Shaping a minibinder against an Actinomycetes esterase

The surface that the binder covered on this Actinomycetes esterase consisted of an exposed beta strand with a helix on either side. The strand offered backbone hydrogen bonds, while the helices presented hydrophobic side chains bordered by charged ones.

The target sequence, possibly one domain of the enzyme, was: MPGVWTGDRVGYLGLSMGARYGLGVCARLGPTLKPVLGKFGLTAPDPMMEAMAASGVLRDSALGIDAPVLQHVQWDDEIFPLPGQLELFDLFPSPEKTPRARPGLHHRTRPDDEDAWCDYLVRHL

The starting minibinder, 77 residues long, was: MTSDEIADEALALLREDAGDDLHGALFVQLPPKPDGTVEARRGDEVISVDADSEEARREALRRIVERFRELAEEARQ

In silico complex, binder last:
Amino acid sequence: MPGVWTGDRVGYLGLSMGARYGLGVCARLGPTLKPVLGKFGLTAPDPMMEAMAASGVLRDSALGIDAPVLQHVQWDDEIFPLPGQLELFDLFPSPEKTPRARPGLHHRTRPDDEDAWCDYLVRHL
Amino acid sequence: MTSDEIADEALALLREDAGDDLHGALFVQLPPKPDGTVEARRGDEVISVDADSEEARREALRRIVERFRELAEEARQ
């Protein structure tokens, strides 16, 4: 409505551990931080990763993210398997949350994945 | 809070939790700053581009994301 752009919005893109840390940051900074999070979930076959991923702190953080969120779901992720990624998605209370699922192992990123992340950020900022 | 203040606080929280391991995190400051630049931050790295239209902002953001992917790939080698 006003012709003045708002200076109170910041986009965040976090993948893998960047998504893990982003959960806490986005929960604390609330609706002013617009996240794209991906390649992360609440279960892992590696026991040290599982202990980190299944922590109550990360669940509490996800439950605090009610801003629009895009989650990049990496379907064949061998580090953070799909079930934990879907569990994470379910925790976001945001009325506007979008999963974007692509096939591939953890490190697989395609140019059109990056395009989709950018399009989402531009649309929501 | 301003977008600069939000980005600074986000970085401070990341450093508190992750230390120097920020490879998977990128802040993109949108909308543009008052001087017409769009800024992205990863750790102490800052990339600024002039973006004076929605089309320019989209292209600037695409370039910023691509540049951070290149830097992340270089760091992993």
């Amino acid at each position: 409505m006003p012709g003045v752009w708002t200076g109170d919005r910041v986009g965040y893109l976090g993948l893998s551990m960047g998504a893990r840390y982003g959960l806490g940051v986005c929960a604390r900074l609330g609706p002013t931080l617009k996240p794209v999070l991906g390649k992360f979930g609440l279960t892992a076959p590696d026991p040290m990763m599982e202990a980190m991923a299944a922590s109550g702190v990360l669940r509490d953080s996800a439950l605090g993210i009610d801003a629009p969120v895009l989650q990049h779901v990496q379907w064949d992720d061998e580090i953070f398997p799909l079930p934990g990624q879907l569990e994470l998605f379910d925790l976001f209370p945001s009325p506007e949350k979008t999963p974007r699922a692509r096939p591939g192992l953890h490190h697989r990123t395609r140019p059109d994945d990056e395009d989709a992340w950018c399009d989402y950020l531009v649309r929501h900022l | 809070m301003t977008s600069d203040e939000i980005a600074d606080e986000a970085l401070a929280l990341l450093r508190e939790d992750a230390g120097d391991d920020l490879h998977g995190a990128l802040f993109v400051q949108l909308p543009p700053k008052p001087d017409g630049t769009v800024e992205a931050r990863r750790g102490d790295e800052v990339i600024s581009v002039d973006a004076d239209s929605e089309e320019a902002r989209r292209e600037a953001l695409r370039r910023i994301v691509e540049r951070f992917r290149e830097l992340a790939e270089e760091a992993r080698q």

Every structure and binding outcome described here was computed, and none was measured. In the starting model, the binder's first strand paired with the target strand from G11 to L15. Its first helix lay against target Y21, V25 and L29, and its third helix against the target helix spanning E114 to V122. Each round applied several substitutions to the working design, meaning the best design so far.

Round 1 introduced L13N/L30Q/P34E. Binder L13, in the first helix, had rested against target V25, R28 and L29. L30, in the first strand, had touched target L125, and loop residue P34 had no stable partner. Predicted binding stayed about the same, and the starting design was retained. The new N13 gave up the hydrophobic contacts with target V25 and L29 but hydrogen-bonded to target R28, perhaps an even trade. Binder D17 also lost its salt bridge to target R20 without evident net cost.

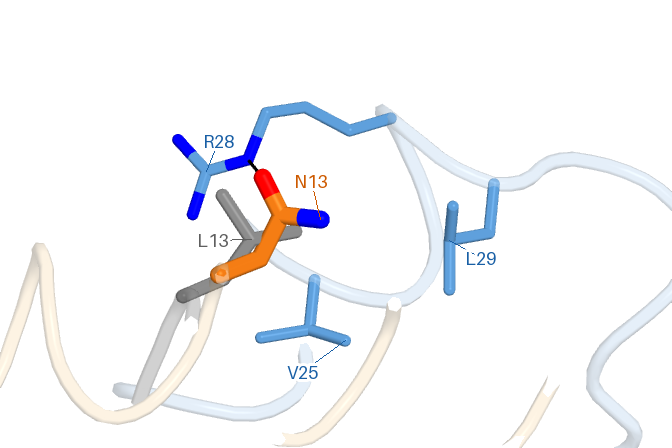
L13N beside target V25, R28 and L29, with the old side chain in gray, the new one in orange and target residues in blue. In every panel, a dashed line is a polar contact in that particular model; the description keeps to bonds found in a majority of the models.

Round 2 tested F27Y/P31R/R62H. In the first strand, F27 had lain against target Y12 and P31 against target W5, while R62 in the third helix had formed a salt bridge with target D115. Computed binding improved greatly, and the variant became the working design. The binder shifted, with Y27 still on target Y12, R31 only grazing the target, and H62 touching target E114 and hydrogen-bonding to target D115. The shorter histidine may have let the helix sit better, although no substitution could be credited alone.

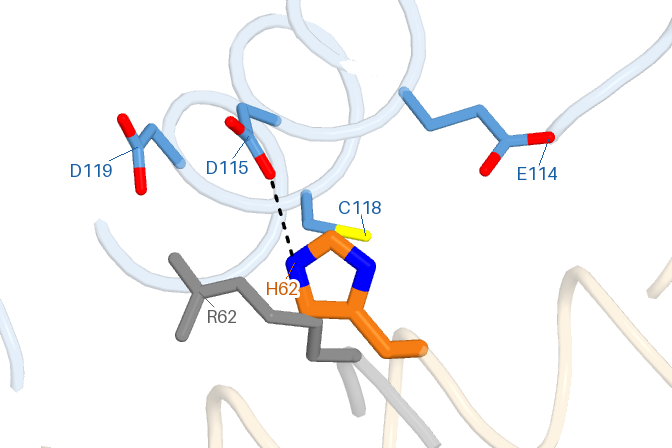
R62H with target E114, D115, C118 and D119.

Round 3 combined L14V/A18M/H62Y. In the first helix, L14 had nestled among target Y12, Y21 and V25, and A18 had met target Y21. H62 had engaged target E114 and D115. With these changes, the binder was predicted to grip the target far worse, and they were discarded. No reliable bound arrangement emerged, so there were no new contacts to interpret. Valine may have underfilled its site, or the two larger residues may have crowded theirs.

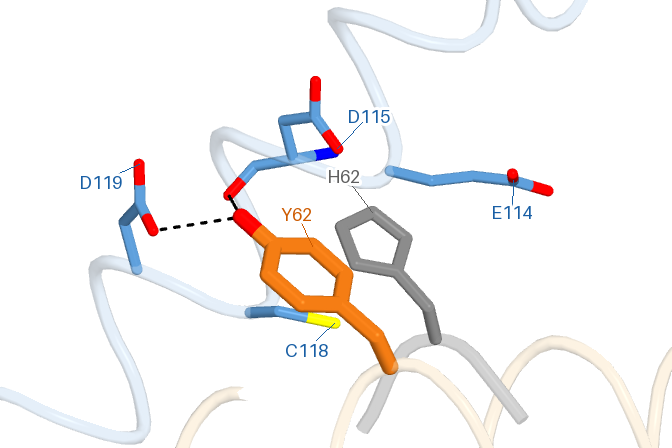
H62Y with target E114, D115, C118 and D119.

Round 4 altered the third helix with R57A/L61Q/H62E. R57 had bonded to the backbone of target G3 and touched target W5 and V122, L61 had contacted target W5 and C118, and H62 had bonded to target D115. The variant's expected affinity sank far below that of the working design. A57 scarcely reached target W5, Q61 placed a polar amide beside target C118 and V122, and E62 made no lasting contact. Lost packing around the tryptophan and repulsion from target E114 and D115 were both plausible causes.

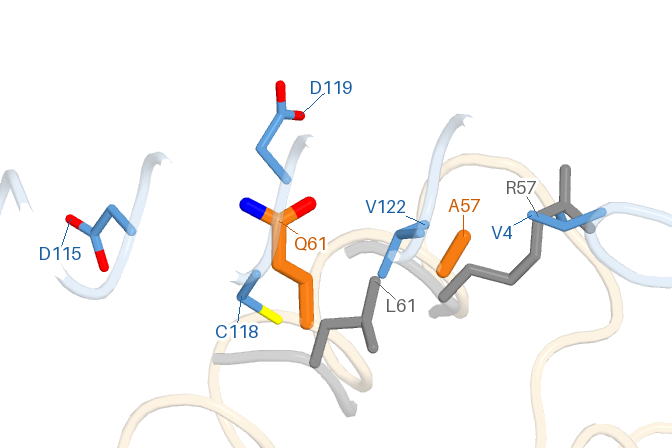
L61Q and R57A near target V4, C118, D119 and V122, with the old binder superimposed on the new pose.

Round 5 introduced V38I/A51V/R57K/L61I. V38 in the second strand, like R57 and L61, had touched target W5, whereas loop residue A51 had no regular contact. Predicted binding went up, and all four substitutions were carried forward. I38, V51 and K57 gathered around target W5, and the backbone of binder G36 gained a hydrogen bond to it. K57 also bonded to the target backbone at V4 and V122, while I61 fitted against target C118, L121 and V122. Together, the changes probably buried this hydrophobic patch more fully.

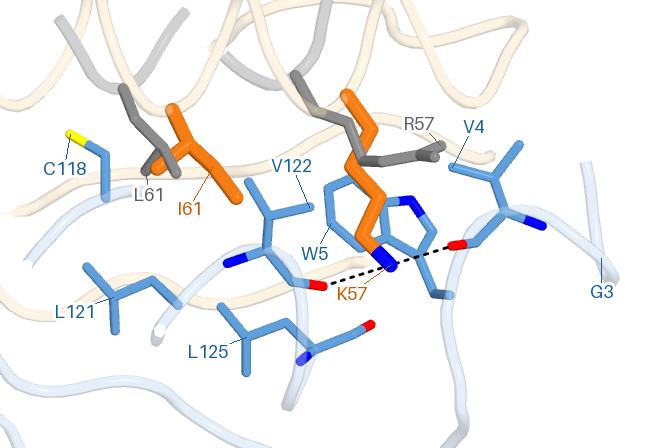
R57K and L61I among target V4, W5, C118, L121 and V122.

Round 6 tried D21K/V51W/H62L. D21, in the second helix, had skimmed target Y21, V51 had touched target W5, and H62 had lain against target D115 and C118. Modelled binding worsened, and the working design stood. W51 met target L125 instead, and binder G36 and I38 lost their contacts with target W5, suggesting that the bulky ring disturbed that cluster. L62 touched target E114 and C118 but offered the acidic residue no polar partner.

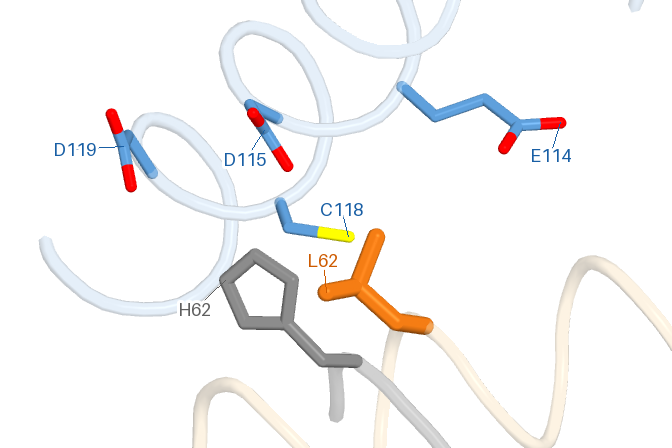
H62L with target E114, D115, C118 and D119.

Round 7 brought L26I/G36N/I61M. L26, in the first strand, had paired backbones with target L15. G36, in the second, had bonded to target W5, and I61 had contacted target C118, L121 and V122. This binder was predicted to hold the target less well and was set aside. I26 and M61 kept the same partners, but N36 lost the hydrogen bond. Glycine adopts backbone angles that strain other residues, which made G36N the likeliest cause.

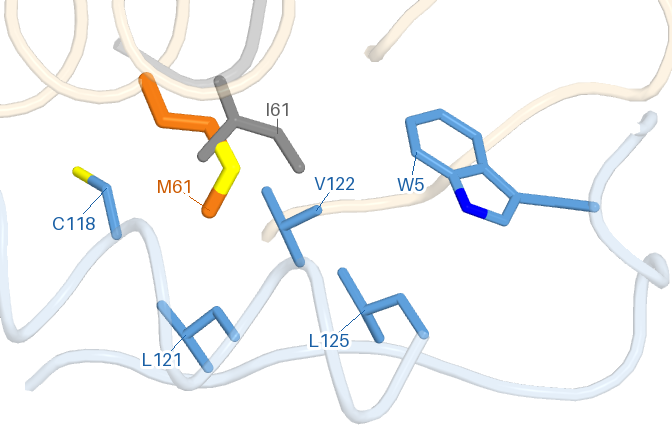
I61M among target W5, C118, L121, V122 and L125.

Round 8 tested A7S/E54D/R76E. A7, in the first helix, had brushed target V10. In the third helix, E54 had brushed target G3 and V4, and R76 had no consistent partner. The variant's predicted affinity rose above that of the working design, which it replaced. S7 and D54 remained peripheral, but E76 reached target H107, and binder V65 gained contacts with target E114 and W117. The charge reversal may have helped seat the end of this helix, though it was not tested alone.

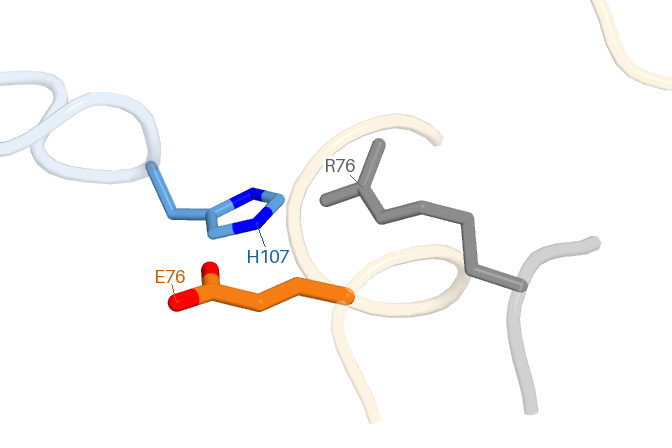
R76E beside target H107, with the old binder superimposed on the new pose.

Round 9 combined A10Y/L14Y/D35Y/E66K. A10 had lightly touched target V25 and L29, next to L14 on target Y12, Y21 and V25. Loop residue D35 had paired backbones with target M1, and E66 in the third helix had sat near the like charge of target E114. Computed binding went down sharply, and the variant was dropped. Y10 now occupied target Y12, V25 and L29, Y14 lost target Y12, and neither Y35 nor K66 held a contact. The two large rings in the first helix may have displaced the binder, which shifted and lost the backbone bond between its L26 and target L15.

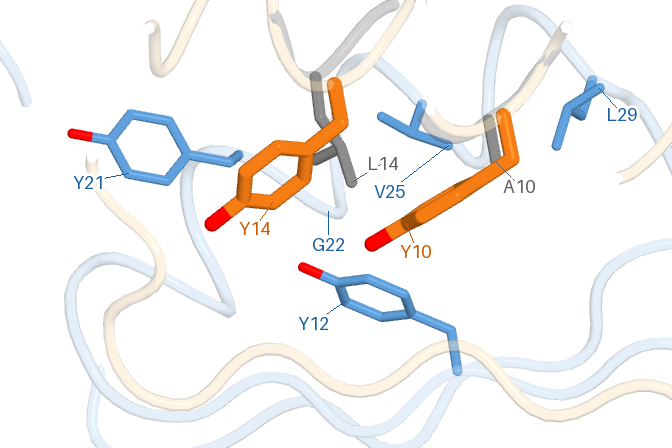
L14Y and A10Y against target Y12, Y21, V25 and L29.

Round 10 introduced L14E/D17E/L26M/K33R. L14 had filled its hydrophobic site, D17 in the same helix had formed a salt bridge with target R20, L26 had paired with target L15, and K33 had grazed target W5. Predicted binding worsened greatly, and nothing was kept. E17 preserved the salt bridge and M26 the pairing, while R33 lost touch. E14 retained only target Y12, so placing a carboxylate in a nonpolar site was the most plausible fault.

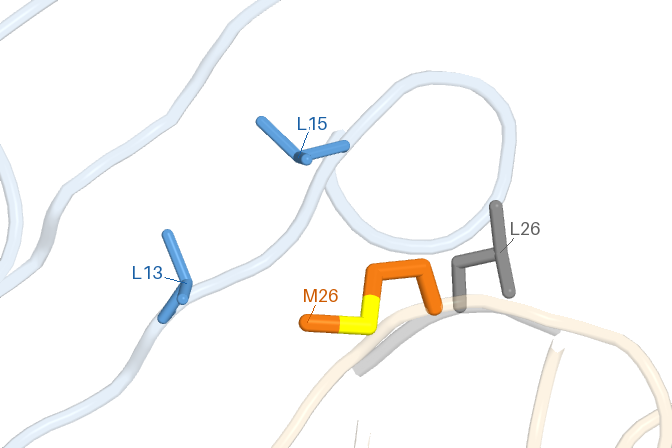
L26M beside target L13 and L15.

Round 11 applied L13E/L14G/L26M/D52V. Binder L13 and L14 had together covered target Y12, Y21, V25, R28 and L29. L26 had paired with target L15, and loop residue D52 had just reached target M1. The modelled grip on the target was far weaker, and the working design was unchanged. E13 formed a salt bridge with target R28 and M26 stayed paired, but G14 made only glancing contact, and binder I6 came off the target as the pose moved. The ion pair apparently could not compensate for the lost hydrophobic packing.

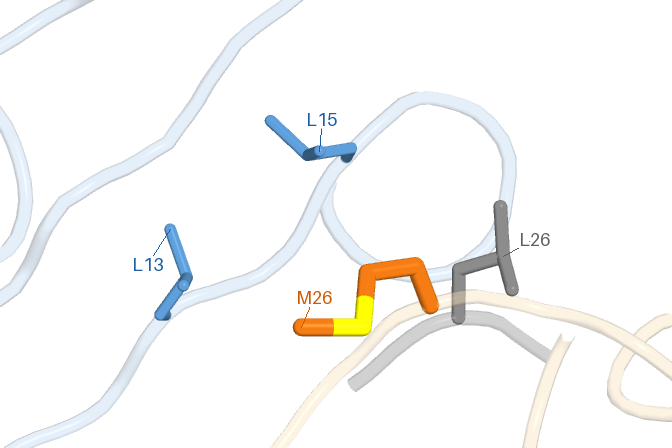
L26M with target strand residues L13 and L15.

Round 12 tested I6H/L26Q/G36H/I38V. I6, in the first helix, had lain against target D8, V10 and T32, L26 had paired with target L15, and G36 and I38 had held target W5. Expected affinity fell far below that of the working design. Q26 and V38 kept their partners, but H6 retained only target T32, and both H36 and its neighbor T37 lost their backbone bonds to target W5. Poorer packing by the polar histidine at position 6 and removal of the glycine probably both contributed.

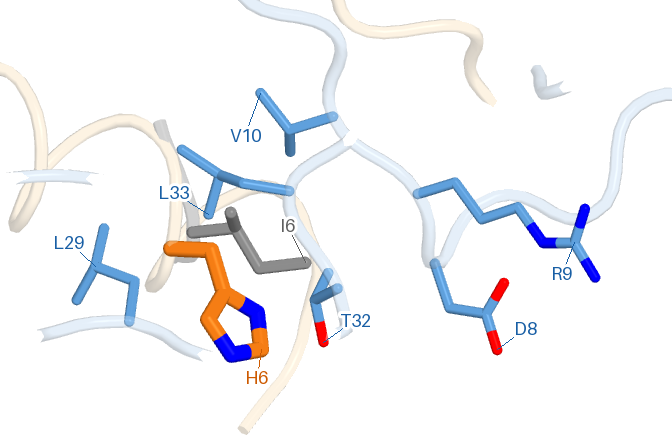
I6H near target D8, V10, L29 and T32.

Round 13 tried A18G/R58K/R69Y/E76A. A18 had touched target Y21. In the third helix, R58 and R69 had formed salt bridges with target D119 and E114 respectively, and E76 had met target H107. Predicted binding went down, and the variant was not adopted. K58 bridged to both target D115 and D119, but Y69 exchanged its salt bridge for contact with target L15, and G18 and A76 largely lost touch. These losses, perhaps with glycine's tendency to loosen a helix, seemed to outweigh the gain.

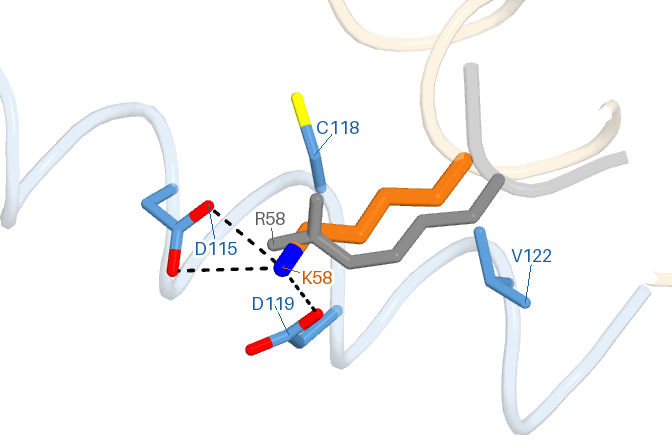
R58K with target D115, C118, D119 and V122.

Round 14 introduced D17T/S53V/E76L. D17 had engaged target R20 and Y21, loop residue S53 had skimmed target M1 and V4, and E76 had touched target H107. Computed binding worsened greatly, leaving the working design in place. T17 lost the salt bridge, V53 made no stable contact, and L76 stayed on target H107. Because that bridge had vanished without net cost in round 1, the accompanying loss of packing by binder V51 and K57 on target V4 may have mattered too.

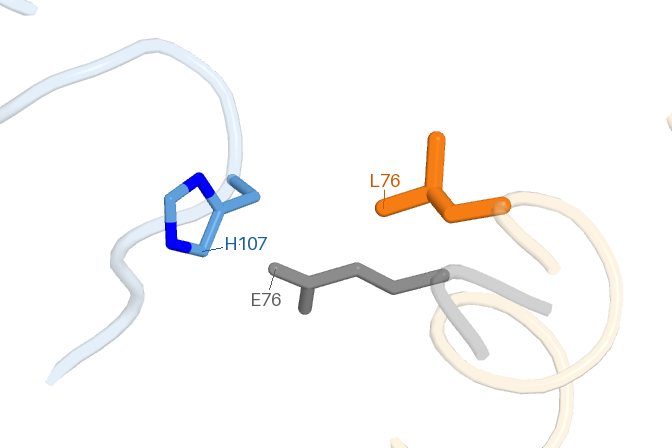
E76L beside target H107.

Round 15 combined Y27V/L30Y/D50Q. Y27 had rested on target Y12, L30 had paired backbones with target G11 and touched target L121, and D50 in the third strand had no settled contact. The binder was predicted to grip the target about as well as before, so the working design was retained. V27 still met target Y12, while Y30 paired with target R9 and touched target L125. In the shifted pose, binder G24 took over pairing with target L15, suggesting that new backbone bonds made up for those lost.

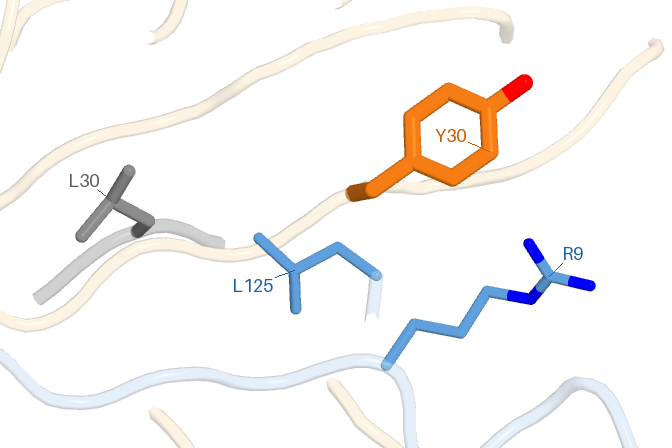
L30Y with target R9 and L125, with the old binder superimposed on the new pose.

Round 16 tested S7F/D17W/G36V. S7 had grazed target V10, D17 had engaged target R20 and Y21, and G36 had bonded to target W5. The variant's predicted affinity sank far below that of the working design. The binder could not be placed with confidence, so contacts offered no explanation. Crowding by two large rings, or backbone strain at the former glycine, remained possibilities.

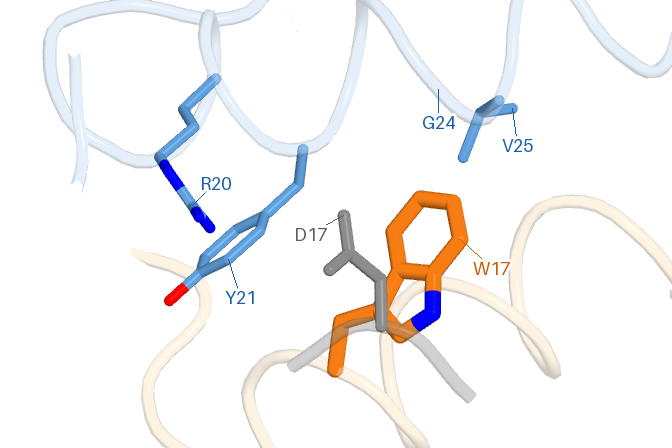
D17W near target R20, Y21, G24 and V25.

Round 17 applied D35N/R58S/E76D. D35 had paired with target M1, R58 had lain across target C118 and V122 while bridging to target D119, and E76 had touched target H107. Modelled binding dropped steeply, and the changes were discarded. N35 lost its contact, S58 hardly reached target V122, and D76 only brushed target H107. Serine supplied neither arginine's charge nor its long aliphatic stem, which probably accounted for part of the decline.

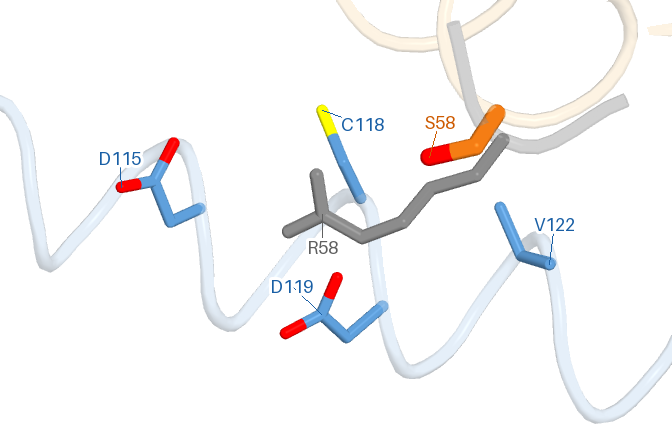
R58S with target D115, C118, D119 and V122.

The best design overall was the one from round 8, carrying A7S/F27Y/P31R/V38I/A51V/E54D/R57K/L61I/R62H/R76E. It was predicted to bind far better than the starting design, and its interface was modelled with confidence.

Its sequence was: MTSDEISDEALALLREDAGDDLHGALYVQLRPKPDGTIEARRGDEVISVDVDSDEAKREAIHRIVERFRELAEEAEQ

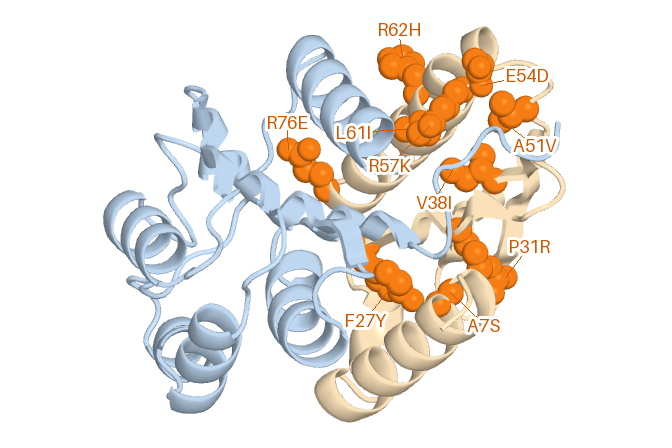
The whole final complex, with the target in pale blue, the binder in pale orange and side chains that differ from the start as orange spheres.

Since substitutions always came in groups, the preferences at single positions were inferences. The predictions favored a binder strand paired with target G11, L13 and L15 through the backbone at positions 26 to 30, with some latitude in the side chains at 27 and 30. On the binder's first helix, they favored isoleucine at 6, alanine at 18, aspartate at 17 facing target R20, and especially leucine at 14 against target Y12, Y21 and V25. Around target W5, they favored glycine at binder position 36, branched hydrophobic residues at 38, 51 and 61, and lysine at 57. The rest of the third helix fared best with arginines at 58 and 69 opposite target D119 and E114, histidine at 62, and glutamate at 76 beside target H107, while binder V65 and F68, never varied, covered target L13.

The predictions disfavored variants that shrank, enlarged or charged binder position 14, replaced the glycine at 36, added bulky rings to the contact face of the first helix, or truncated the long basic side chains at 57 and 58. An added salt bridge did not rescue predicted binding when packing was lost elsewhere.